# Tuning a minibinder against a cobalamin biosynthesis domain

The target is a cobalamin biosynthesis domain-containing protein from Gluconobacter, possibly one domain of the full protein.

Target sequence: MIVAGIGCRPKVDEQSLLDLIMQVTSGRRFDRLAAPEFRKAEPAIPELAKRLNVELVWIDTESLMERQVECETHSAIAFEKTGFSSVAEACALAGAGPKSRLIVMRQSEKDVTCALAQSVET

Starting binder, 67 residues: SSEEEEEAEAAAEEEEEEGLSPEHKLKLEIAERMMILFTTLVKSGIITKKEFISLMKLLRAWVRSNN

Predicted complex (target, then binder):
């Protein structure tokens, strides 16, 4: 299972999210879009998941905090504003399940971030 | 709650440093280095996850202070 985790500013544009996700995935299929629950009011996120025909999962703040220790990329501004130094990477890891690993570290463009994680195969 | 709304409003990972004082920018630079250090310490087993979370909370409080 491959999961794309995202972070974004409020009022994010759907095309900006799509553009970055396609760059990060290199146009390959992925199974889930994972987004932070504190962005659940953003209509672009569920609209994009529907457009891409992928499962949308919302990652709660507890899960974001639990996965911070496993993140590779950290932002001091995001940390100051939210308490989380990495949103996209934590979302990808949490959405891919326990013991998942990052396969693409955070990339950012304009007002959006995206990372990829892979589930453990057992 | 109003804490969740404040966090949601400010939660973009894509951020700008516009309008920040030189002192605040220095705090952010130090915080970034400290976050990397704390992450390395917990990954190495030198500190626990509980200690990591506590240190991160203190670091955030310091960054947000008006000193």

The site centers on a largely helical stretch of the target, from Met65 to Ser85. In the starting design, the binder's second and third helices lie against target Val69, Ala76, Phe79 and Glu80, while its first helix reaches target Phe38, Ile77 and Thr113.

Every structure and outcome here comes from a computational prediction, and none has been confirmed by experiment. Each mutant is compared with the parent sequence, meaning the best design up to that point.

## 1. Met35 to Ile

What happens when Met35, in the binder's second helix, becomes Ile?

Predicted affinity increases sharply. Met35 rests against target Ala76, Phe79 and Ser85, whereas Ile keeps Phe79 and Ser85 and trades Ala76 for His74. The binder also repositions, and its Glu13 gains a salt bridge to target Arg9. A shorter, branched side chain may fit this patch more snugly than flexible methionine. This mutant becomes the parent sequence.

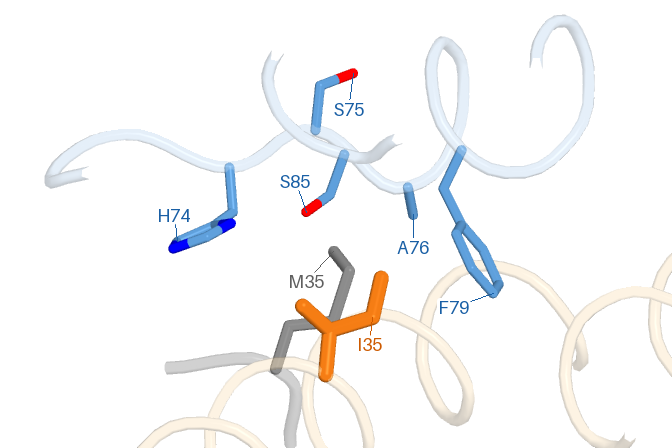
Met35 to Ile beside target His74, Ala76, Phe79 and Ser85, with the old side chain gray, the new one orange and target residues blue. The close-ups each come from a single predicted structure, whose polar contacts are dashed; the discussion ignores those that don't recur across predictions.

## 2. Glu7 to Ala and Glu17 to Met

How does the binder fare when these first-helix glutamates become nonpolar?

It ranks higher. Glu7 has no lasting partner, but the backbone of Ala7 hydrogen bonds to target Arg39. Position 17 exchanges a salt bridge with target Arg9 for packing against Ile77, a natural partner for methionine. Binder Glu16 now pairs with Arg9, and Glu13 lets go. Either mutation could account for the gain, and both are carried forward.

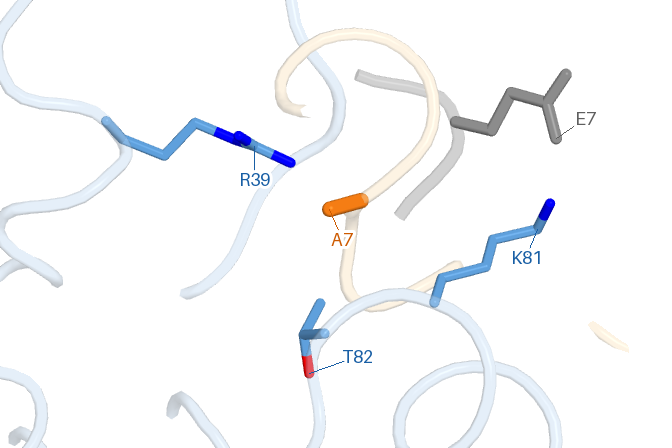
Glu7 to Ala near target Arg39, Lys81 and Thr82, with the old binder overlaid on the new pose.

## 3. Glu16 to Trp and Arg60 to Asp

What follows from a bulky ring in the first helix and a charge reversal in the third?

The mutant comes out far behind in the prediction. Arg60 hydrogen bonds to the target backbone at Phe79, Glu80 and Lys81. Asp, short and lacking a side-chain donor, only touches Phe79. Trp16 loses the salt bridge to target Arg9 and merely grazes Ile77 and Glu80. The binder also moves, and its Leu28 leaves Ile77. The cost cannot be divided between the mutations, and neither is kept.

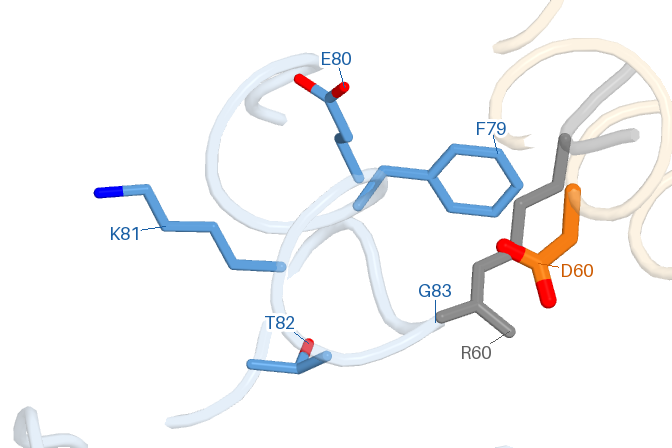
Arg60 to Asp beside the target stretch from Phe79 to Gly83.

## 4. Leu28 to Met and Lys49 to Gly

Does it matter if the second helix gains a methionine and the third a glycine?

The result is expected to be a much weaker binder, so the parent sequence stays. Met28 meets the same target residues as Leu: Ala76, Ile77 and Glu80. Gly49 gives up lysine's salt bridge to target Glu66, while binder Ala10 picks up target Asp111. The lost charge pair and glycine's tendency to loosen helices are plausible causes, although Met28 may contribute.

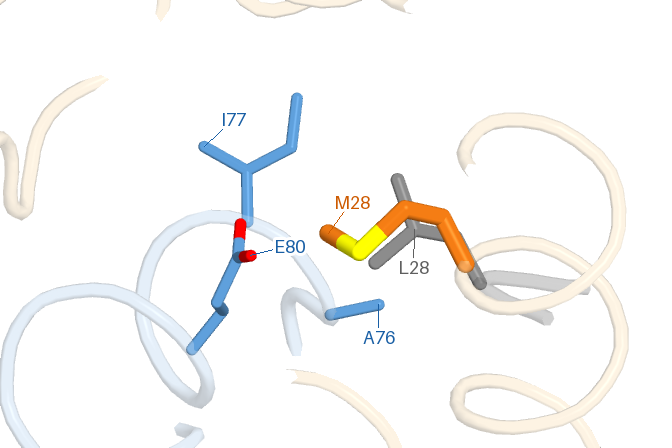
Leu28 to Met against target Ala76, Ile77 and Glu80.

## 5. Leu59 to Gln

What does a polar side chain do at this third-helix position?

Predicted affinity decreases, and Leu59 is retained. Both residues lie against target Phe79, so the contacts alone do not explain the drop. Leucine's hydrocarbon probably covers the aromatic ring more favorably than an amide that prefers water.

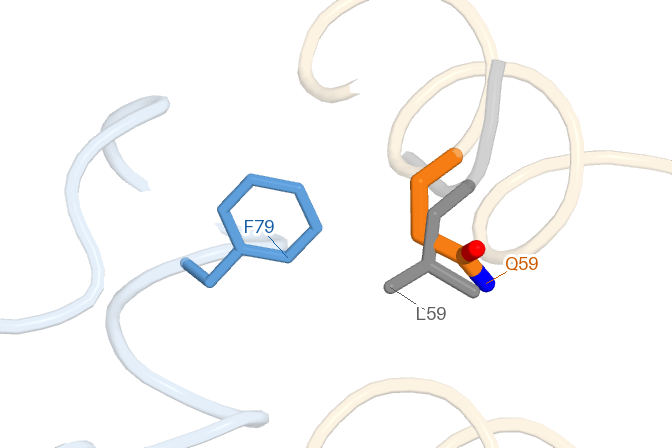
Leu59 to Gln next to target Phe79.

## 6. Lys43 to Leu and Arg60 to Lys

How does the design respond to losing a second-helix charge while swapping one basic residue for another at position 60?

It ranks lower and is set aside. Lys60 still lies against target Phe79 and Gly83, but arginine's backbone hydrogen bonds disappear, as does binder Leu28's contact with target Ile77. Position 43 only skims the target around Val69, before and after. Positive charge alone seems not to replace arginine, though Leu43 may share the blame.

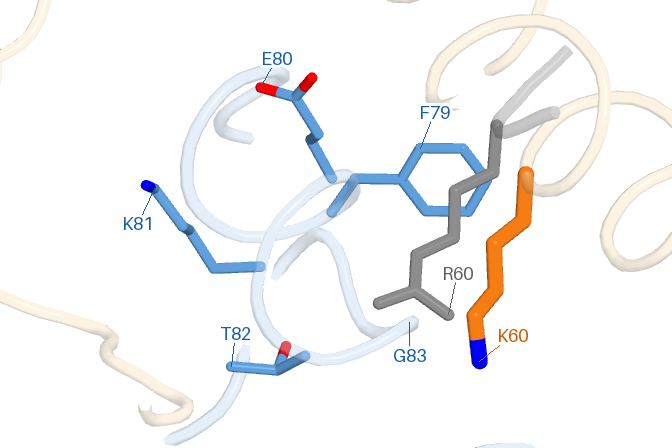
Arg60 to Lys with target Phe79, Glu80, Lys81 and Gly83.

## 7. Ala7 to Glu and Arg60 to Ile

What if position 7 returns to glutamate while position 60 turns hydrophobic?

This pair comes out behind in the prediction and is dropped. Ile60 preserves the packing with target Phe79, Glu80 and Gly83, but its side chain cannot hydrogen bond. Glu7 forms a salt bridge to target Arg9 as binder Glu16 loses its own, and the bond to target Arg39 goes. New contacts elsewhere, including binder Lys43 with target Glu72, apparently do not compensate.

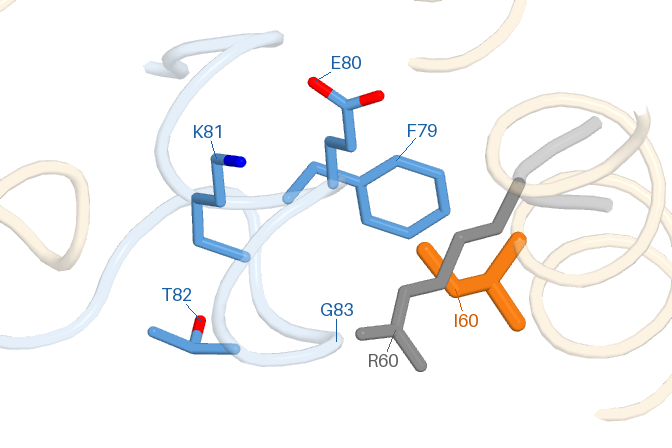
Arg60 to Ile alongside target Phe79, Glu80, Lys81 and Gly83.

## 8. Ala8 to Asp and Arg60 to Met

Where does an extra first-helix acid, combined with methionine at position 60, leave the binder?

It ranks far lower, leaving the parent sequence in place. Ala8 hardly reaches the target, whereas Asp8 forms a salt bridge with Arg39 and touches Thr82. Met60 retains target Phe79 and Gly83 but loses the backbone hydrogen bonds. That recurring loss is the likeliest cause, although this mutant does not isolate it.

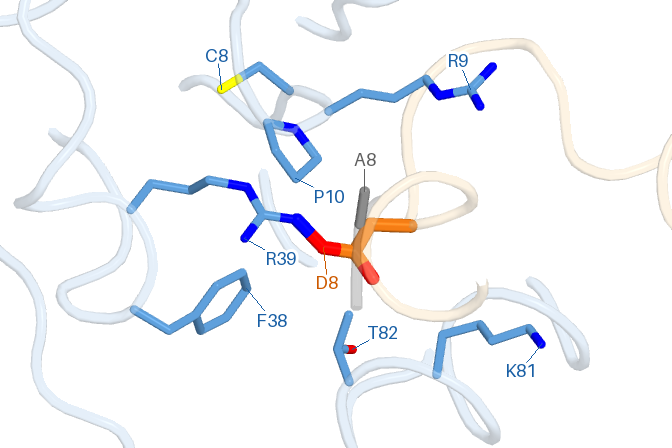
Ala8 to Asp among target Arg9, Phe38, Arg39, Lys81 and Thr82.

## 9. Val63 to Ser

What is the effect of a small polar residue late in the third helix?

Predicted affinity decreases steeply, so Val63 stays. Valine sits against target Glu80, which serine scarcely reaches, although binder Arg64 gains packing there. Even glutamate has a nonpolar stem, and valine may be valuable because it covers that surface.

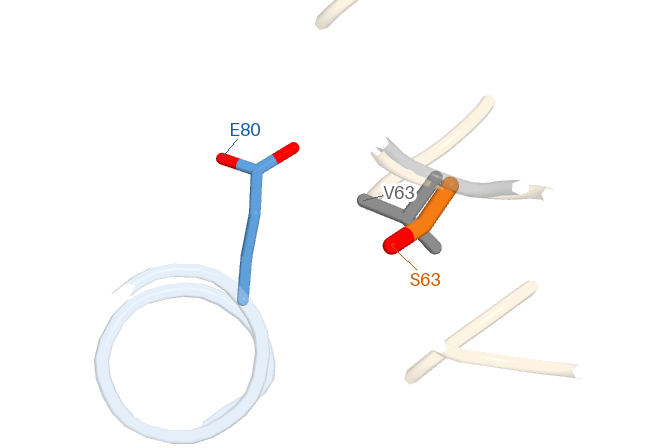
Val63 to Ser next to target Glu80.

## 10. Arg60 to His

How does histidine compare with arginine when nothing else is mutated?

The two rank about level, and the parent sequence keeps Arg60. His60 hydrogen bonds to the backbone of target Phe79 and Glu80 and preserves arginine's packing. The bond to target Lys81 and binder Leu28's contact with target Ile77 vanish at little apparent cost. Among the replacements tried here, only histidine retains backbone hydrogen bonds, suggesting that they matter more than charge.

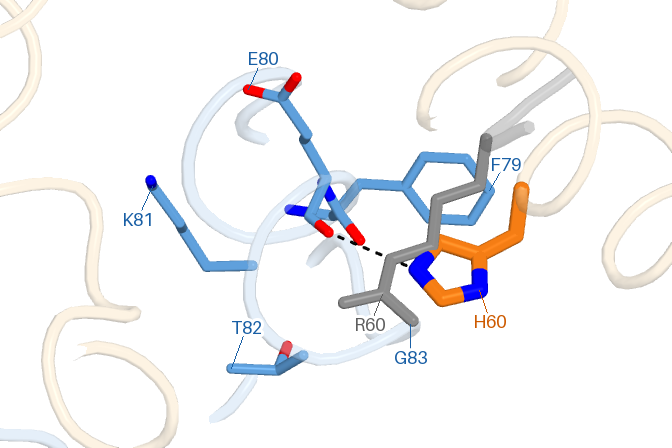
Arg60 to His beside target residues Phe79 through Gly83.

## 11. Leu28 to Val and Glu32 to Leu

What comes of changing two second-helix residues a turn apart?

The mutant is expected to be a far weaker binder and is not adopted. The shorter Val28 holds target Ala76 but loses Ile77 and Glu80. Leu32 settles against target His74, which Glu32 only brushes. The binder shifts, and its Arg60 loses the hydrogen bond to Phe79 and the packing with Glu80. Reduced reach at position 28 could explain this, but the mutations are not separated here.

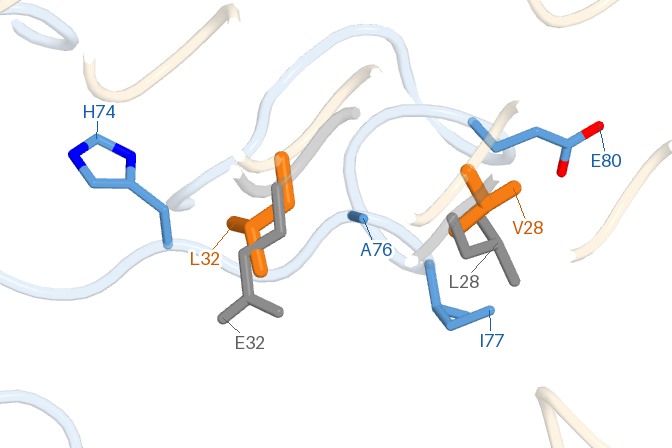
Leu28 to Val and Glu32 to Leu with target His74, Ala76, Ile77 and Glu80.

## 12. Ala10 to Arg and Arg64 to Tyr

What happens when the first helix gains an arginine and the third exchanges one for tyrosine?

The design falls far behind in the prediction, and both mutations are discarded. Local contacts explain little: Arg10 loses only alanine's faint touch on target Ile77, and Tyr64 still hydrogen bonds to the backbone of target Glu80. The cost may come from the binder's altered placement, which loosens its Leu28 from Ile77 and its Arg60 from Glu80.

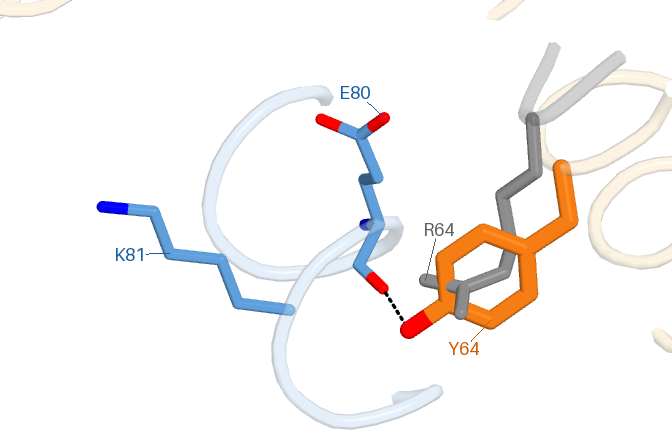
Arg64 to Tyr near target Glu80 and Lys81.

## 13. Glu32 to Leu and Asn67 to Gln

How does Leu32 fare when paired with a mutation at the binder's C-terminus?

Predicted affinity increases, and this mutant becomes the parent sequence. Leu32 again replaces a glancing contact with packing against target His74, and the binder adjusts its position. Gln67 lightly brushes target Glu80, whereas Asn67 has no stable partner. Leucine covering the histidine ring is the more plausible contributor, though it is not tested alone. The result also points to Val28 as the liability in mutant 11.

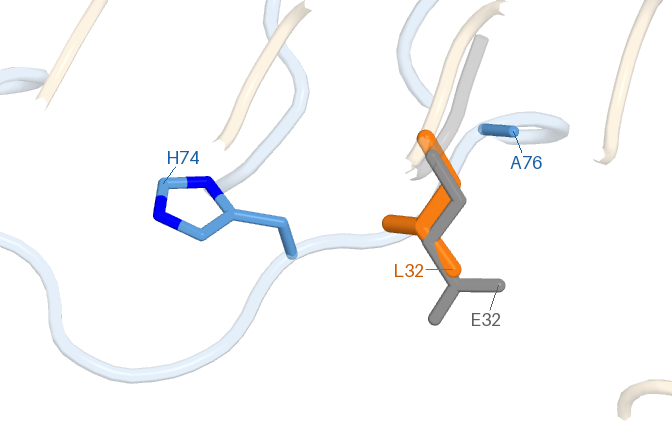
Glu32 to Leu beside target His74 and Ala76.

## 14. Ala11 to Gly and Glu16 to Leu

What do a glycine and a leucine do in the first helix?

The prediction is essentially unchanged, and neither is kept. Leu16 maintains glutamate's contact with target Ile77 but loses the salt bridge to Arg9. The binder moves, and Gly11 skims target Lys110 through Thr113, whereas Ala11 makes no persistent contact. The mutations could each be neutral or could offset one another.

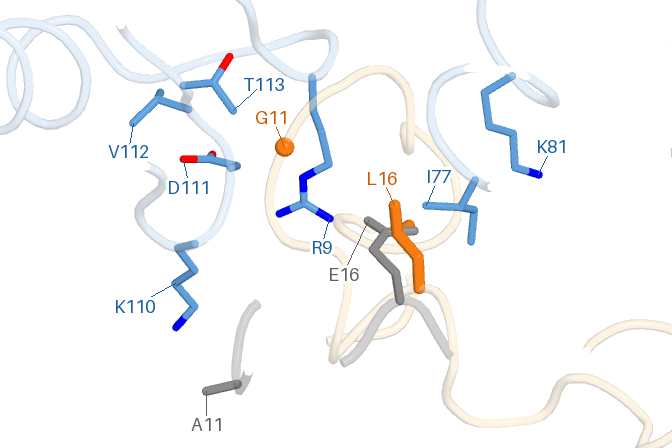
Glu16 to Leu and Ala11 to Gly with target Arg9, Ile77 and Lys110 through Thr113.

## 15. Glu16 to Leu

What does Leu16 do by itself?

It ranks about even with the parent sequence, which retains Glu16. Again the contact with target Ile77 survives and the salt bridge to Arg9 does not. That bridge seems dispensable, or leucine's hydrophobic contact makes up for it. Its loss alone is therefore unlikely to explain mutant 3.

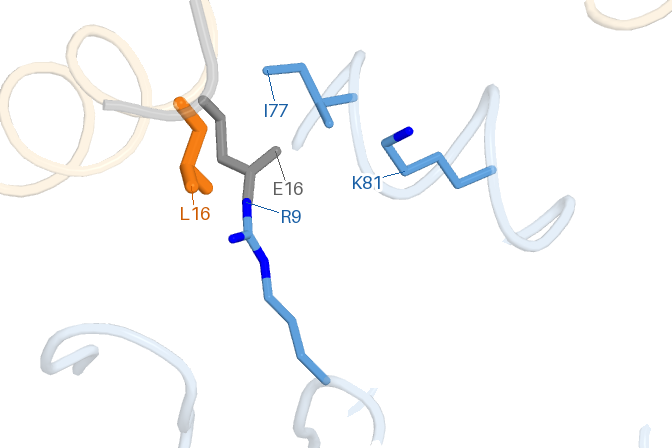
Glu16 to Leu near target Arg9, Ile77 and Lys81.

## 16. Ala12 to Gly and Glu18 to Lys

What results from a first-helix glycine and a charge reversal in the following loop?

Predicted affinity holds roughly steady, and the parent sequence stands. Gly12 turns alanine's slight contact with target Lys110 into a hydrogen bond between backbones, while position 18 stays unengaged as either residue. The new bond may be too minor to register, or glycine's flexibility may cancel it.

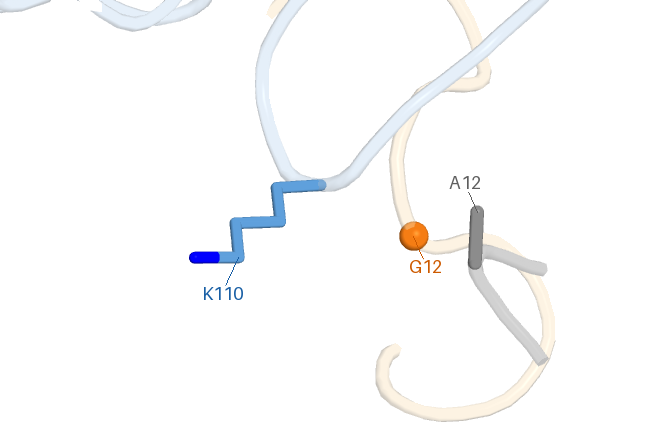
Ala12 to Gly next to target Lys110.

## What this target wants from a binder

The best design is mutant 13, which comes out far ahead of the start in the prediction. It carries Glu7 to Ala, Glu17 to Met, Glu32 to Leu, Met35 to Ile and Asn67 to Gln.

Final sequence: SSEEEEAAEAAAEEEEMEGLSPEHKLKLEIALRMIILFTTLVKSGIITKKEFISLMKLLRAWVRSNQ

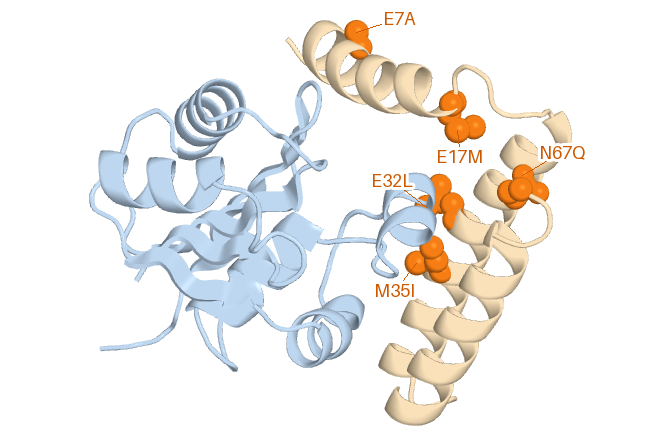
The final complex, with the target pale blue, the binder pale orange and side chains that differ from the start as orange spheres.

The predictions favor hydrophobic coverage of target His74, Ala76, Phe79 and the stem of Glu80. The clearest evidence supports binder Ile35, Leu59 and Val63, each compared through a single mutation. Paired mutations suggest leucines at positions 28 and 32, methionine at 17 against target Ile77, and keeping Lys49.

At binder position 60, the predictions favor a side chain that hydrogen bonds to the target backbone at Phe79 and Glu80, as Arg and His do. Mutants with Asp, Lys, Ile or Met there all rank lower, though each carries a second mutation. Binder positions 11, 12, 16 and 18 appear more tolerant, and an added salt bridge is no guarantee of a gain. The changes to avoid are polar replacements such as Gln59 and Ser63 and, less certainly, shortening Leu28, placing glycine at 49 or giving up the hydrogen bonds from position 60.